Side-chain swaps in a minibinder against a Sordariomycetes transcription factor domain-containing protein

The site posed a problem of mixed chemistry: a binder had to cover a largely nonpolar, helical surface while accommodating the charged and polar groups set among its leucines, alanines and aromatic rings. The target was a transcription factor domain-containing protein from Sordariomycetes, possibly a single domain of it.

Target sequence: MAEYQLLAMPSFLALLDAQYAASAAGPAGQPARWGLVNAVLATALRSKIAPGAEAELSVVANAFYRNAISVIQELILQQPSLLSIQALLAMAIFAKDIPDTQAYYMLSTNASRQVESFDISSSTTDPVDFQRYKQVYQIAYMFSADATQRLKNRPMGNNEGGSGGHGV

Starting design: SSDDEEEELLKRLRELFEEAEDIQERITKLVARMRRNGATPESERELAELIKDLVEVKRKIARVIIKLNQ

The 70-residue binder met the target mainly through its second helix, with further contacts from the first. Each candidate was made from the best design so far, called the working design, and compared with it. All structures and effects on binding described here were inferred by computation, and none was observed experimentally.

Candidate 1. The swap F17->L, in the binder's first helix, was predicted to boost binding. Phenylalanine had rested against target L57 and V60, whereas leucine touched only V60. Elsewhere, binder A62 gained contact with target Y20, and binder I66 traded target L13 for L41. The smaller nonpolar side chain may have let the helices settle more favorably. L17 entered the working design.

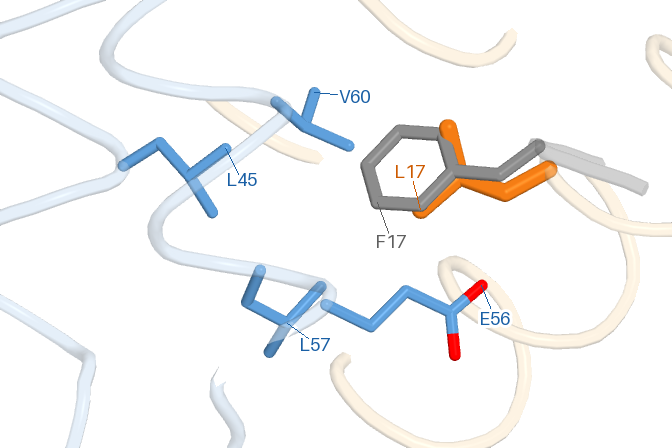
F17->L beside target L45, E56, L57 and V60, with the old side chain in gray, the new one in orange and target residues in blue. Only one of the repeated predictions is pictured each time, with dashes for its possible hydrogen bonds; the discussion ignores those that don't recur across predictions.

Candidate 2. A62->G, in the second helix, left predicted binding about the same. The alanine methyl group had nestled among target L16, Y20 and L41, while glycine only grazed the two leucines. Binder R63 and I66 both picked up contact with target L13, which may have offset the loss. A62 was retained.

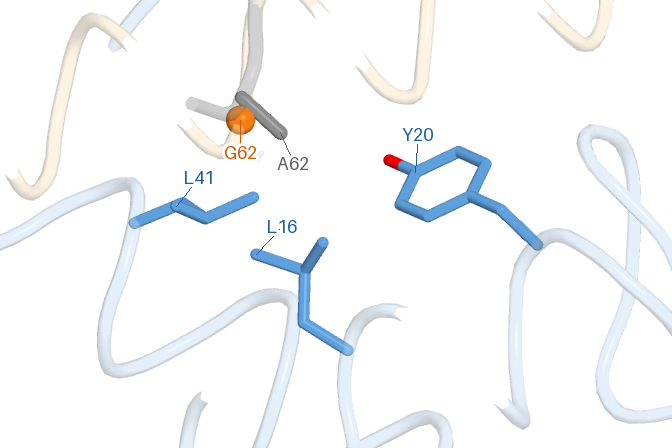
A62->G with target L16, Y20 and L41.

Candidate 3. At the next position, R63->N made no appreciable difference to predicted binding. Arginine had formed a salt bridge with target D17; the shorter, neutral asparagine merely brushed target L16, and binder I66 lost contact with target M9. The salt bridge therefore seemed dispensable in this setting, though R63 stayed.

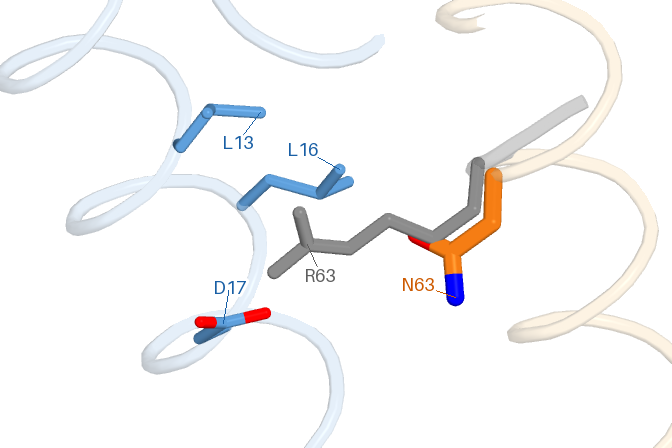
R63->N with target L13, L16 and D17.

Candidate 4. With E6->F in the first helix, predicted binding was essentially unchanged. A salt bridge to target K48 gave way to packing of the ring against that lysine. Binder N69 also gained contact with K48, while binder L68 lost its backbone hydrogen bond to it. The gains and losses apparently balanced, and E6 was kept.

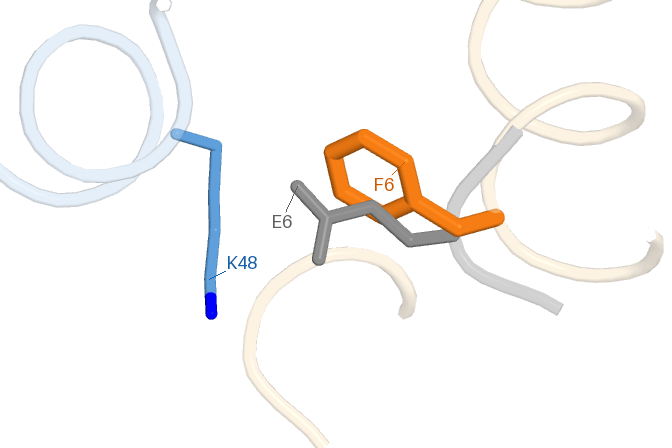
E6->F next to target K48.

Candidate 5. Two swaps in the second helix, E44->K and R59->Y, were together predicted to boost binding. Binder position 44 had no stable target contact in either form. R59 had made a salt bridge with target D17 and leaned on Y20; tyrosine packed against both and hydrogen-bonded to D17, while binder K58 lost contact with Y20. A ring bearing a hydroxyl plausibly suited this partly polar patch, but neither swap was tested alone. Both were carried forward.

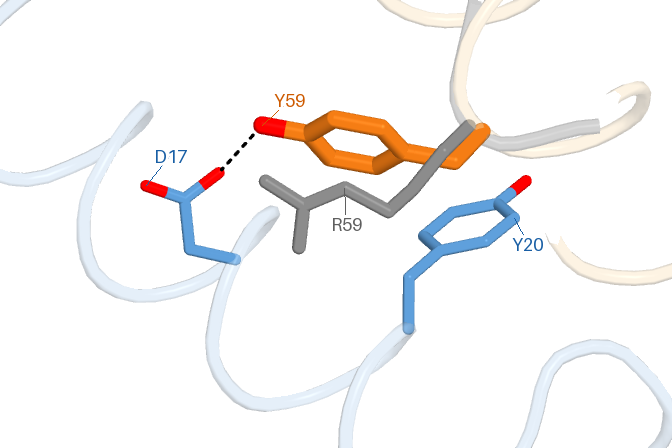
R59->Y with target D17 and Y20.

Candidate 6. The charge reversal K58->E was predicted to diminish binding sharply. Both side chains lay against A24 in a target loop, so the contacts did not explain the drop. The binder may have depended on lysine's positive charge or long reach. The swap was discarded.

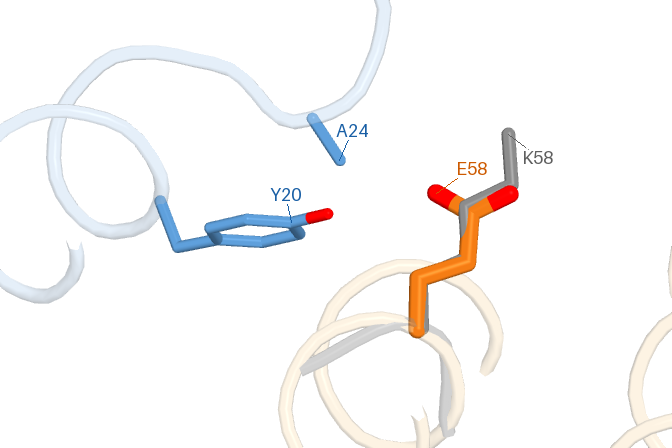
K58->E near target Y20 and A24.

Candidate 7. A62->G, now in a design carrying K44 and Y59, was predicted to diminish binding greatly. As in candidate 2, close packing with target L16, Y20 and L41 was reduced to glancing contact with the leucines. This time the new contacts were from binder K58 to target Y20 and binder L68 to target K48, with none to target L13. The cost of removing the methyl group apparently depended on how its neighbors compensated. Alanine remained.

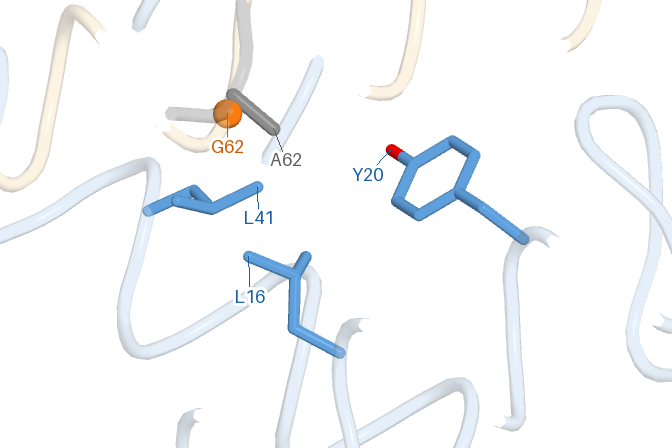
A62->G in the Y59 background, with target L16, Y20 and L41.

Candidate 8. For K58->M, the prediction was greatly diminished binding. Methionine left target A24 for the nonpolar L16, V37, L41 and F64, and the binder shifted position. Other contacts formed, including binder V55 with target Y20, but binder E6 lost its salt bridge to target K48, V55 left target A24, and binder Y59 stopped packing on target D17. Burying the methionine may have drawn the binder out of a better arrangement. K58 was retained.

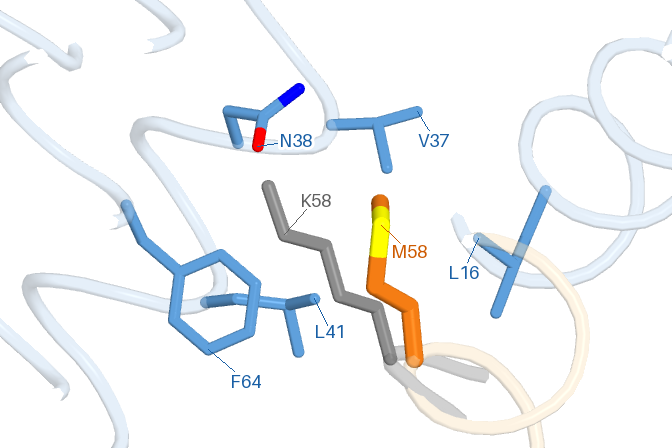
K58->M with target L16, V37, N38, L41 and F64, showing the old binder laid onto the new pose.

Candidate 9. I66->Y, late in the second helix, was predicted to diminish binding. Isoleucine had contacted target M9, F12 and L41. Tyrosine kept the first two but exchanged L41 for L13, and binder R63 gained contact with target L13 and L16. This nonpolar patch probably suited a compact, branched side chain better than a long ring with a polar tip. The working design kept I66.

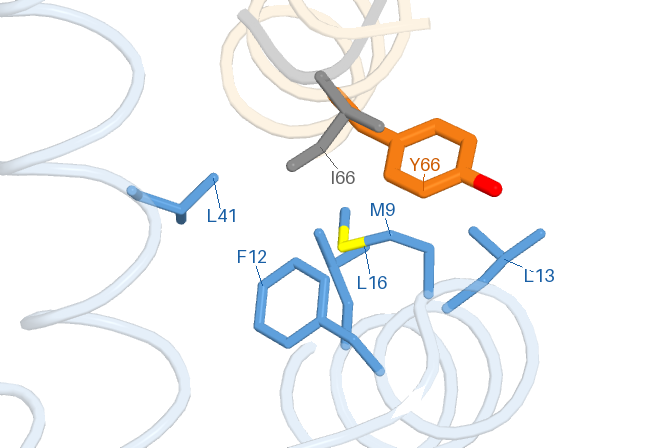
I66->Y among target M9, F12, L13, L16 and L41.

Candidate 10. Shortening an acidic side chain through E6->D had little effect on predicted binding. Aspartate preserved the salt bridge to target K48. Together with candidate 4, this suggested a permissive position, and the swap was not adopted.

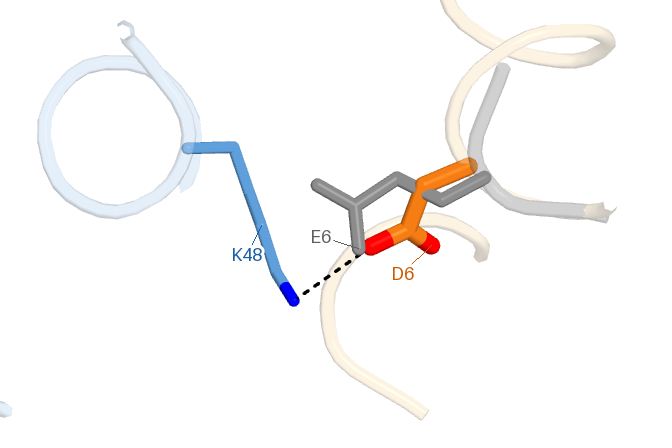
E6->D next to target K48.

Candidate 11. The pair I65->Y and L68->Q, near the binder's C-terminus, was predicted to diminish binding severely. I65 had sat among target L41, A44, L45 and F64, and the backbone of L68 had hydrogen-bonded to target K48. The candidate could not be placed reliably on the target, so its contacts were unknown. Tyrosine may have crowded the nonpolar pocket, but glutamine's contribution could not be separated. Both swaps were dropped.

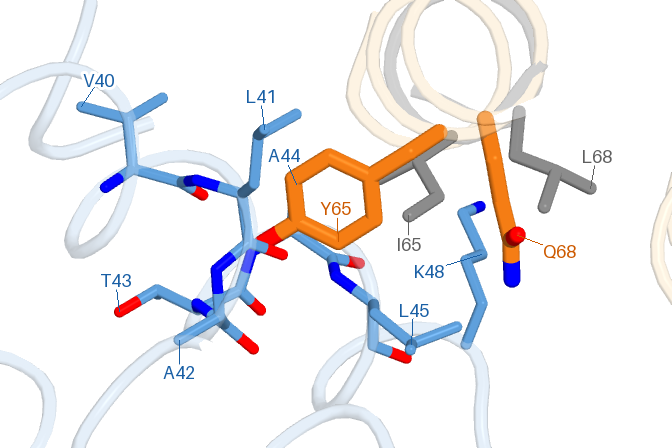
I65->Y and L68->Q laid onto the earlier design's pose, near target L41, A44, L45 and K48.

Candidate 12. L17->G was predicted to diminish binding by a wide margin. Leucine had packed against target V60, which glycine scarcely reached. Despite some new contacts elsewhere, binder E6 lost its salt bridge to target K48, and binder Y59 and A62 stopped packing on target D17 and Y20, respectively. Given candidate 1, the position appeared to favor intermediate nonpolar bulk; glycine may also have weakened the helix. L17 stayed.

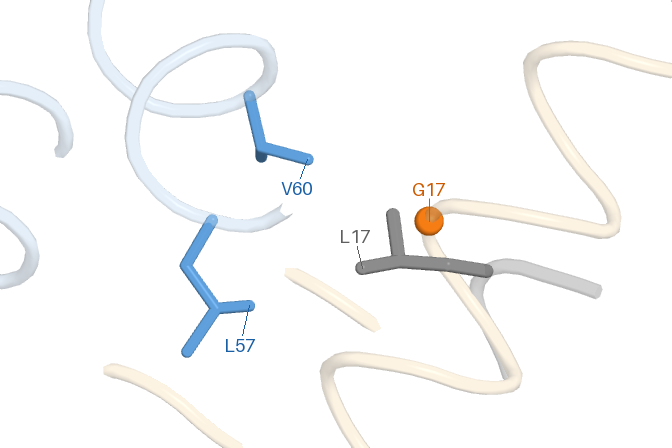
L17->G opposite target L57 and V60.

Candidate 13. In the second helix, V55->A was predicted to boost binding. Valine had pressed against target A24, whereas alanine made only faint contact, and the salt bridge from binder E6 to target K48 disappeared. These losses did not account for the gain. Alanine's stronger helix preference, or reduced crowding at the target loop, may have helped. A55 joined the working design.

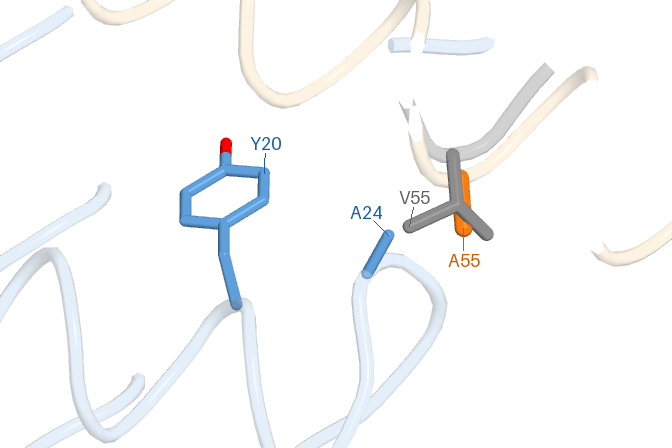
V55->A near target Y20 and A24.

Candidate 14. Introducing I65->W and N69->W together was predicted to diminish binding drastically. I65 had occupied the pocket lined by target L41, A44, L45 and F64. N69 had packed against target A44 and hydrogen-bonded to its backbone and to target S47. No dependable bound arrangement emerged for the candidate. The large rings may have overfilled this region or broken its hydrogen bonding, although neither could be singled out. Neither was kept.

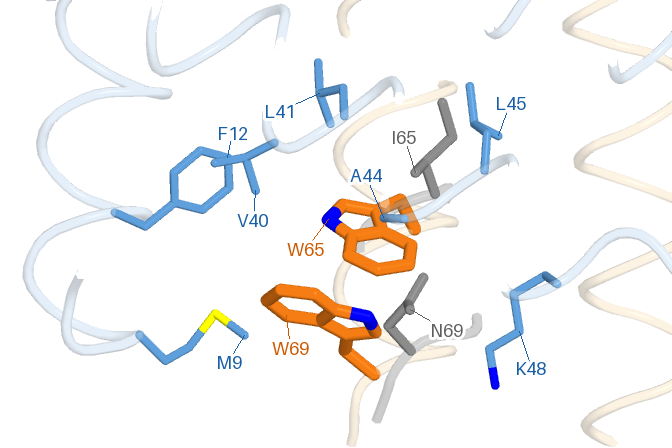
I65->W and N69->W near target F12, L41, A44, L45 and K48.

Candidate 15. A steep fall in binding was predicted for I66->K. Isoleucine had rested on target F12 and L41, and with lysine the binder's placement became uncertain. Burying a charge against these nonpolar residues would be costly, consistent with the preference for isoleucine over tyrosine in candidate 9. I66 was preserved.

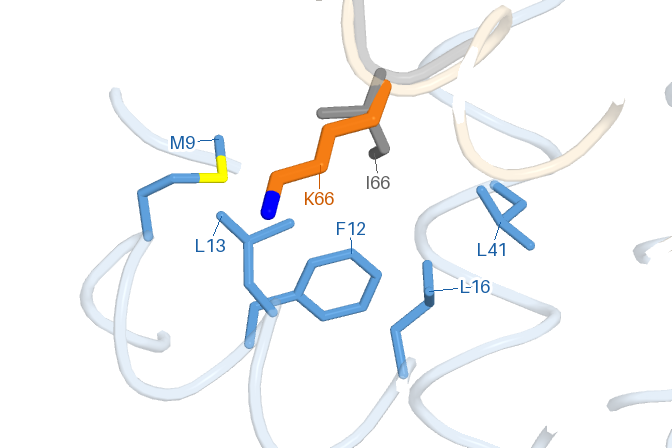
I66->K laid onto the earlier design's pose, among target M9, F12, L13, L16 and L41.

Candidate 16. L68->W left predicted binding roughly level. Tryptophan maintained the backbone hydrogen bond to target K48 and added packing against target L45, K48 and L57. Binder E6 regained its salt bridge to K48, and binder N69 also touched that lysine. The contacts did not reveal why these additions brought no clear benefit. L68 remained.

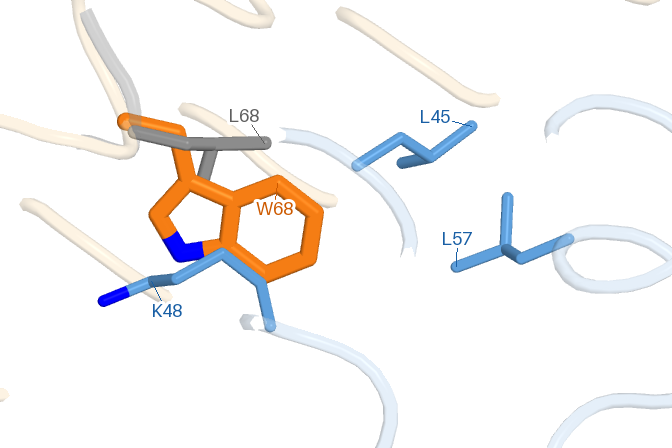
L68->W against target L45, K48 and L57.

The best design overall was candidate 13, which carried F17->L, E44->K, V55->A and R59->Y. It was predicted to bind far better than the starting design, and its interface was modelled with confidence.

Final design: SSDDEEEELLKRLRELLEEAEDIQERITKLVARMRRNGATPESKRELAELIKDLAEVKYKIARVIIKLNQ

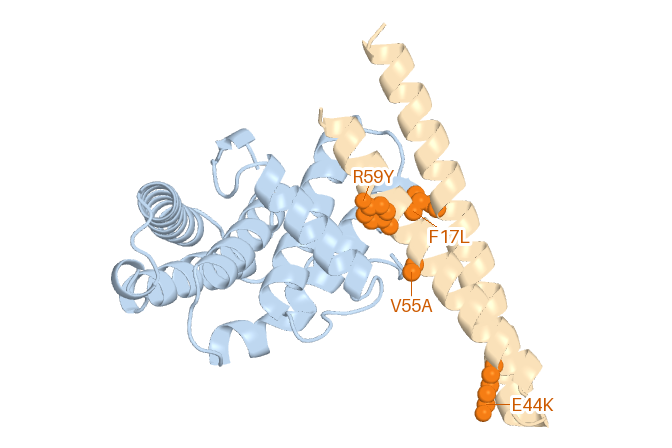
The whole final complex, with the target in pale blue, the binder in pale orange and the side chains that differ from the start as orange spheres.

The predictions favored a closely fitted nonpolar core: binder A62 against target Y20 and L41, I66 against target F12 and L41, and L17 against target V60. Binder I65 lay among target L41, A44, L45 and F64, although it was only ever changed alongside another residue. Around this core, they favored binder K58 and a small A55 near target A24, and Y59, introduced with K44, across target L16, D17 and Y20. Binder N69 supplied hydrogen bonds to target A44 and S47, and binder R14 paired with target E54, but neither was tested individually.

Binder positions 6, 63 and 68 tolerated the single swaps tried. The predictions argued against glycine at binder position 17, or at 62 once K44 and Y59 were present; glutamate or methionine at 58; tyrosine or lysine at 66; and the paired swaps that put a large ring at 65. Overall, they favored side chains matched to the local space and polarity over those that simply added contact.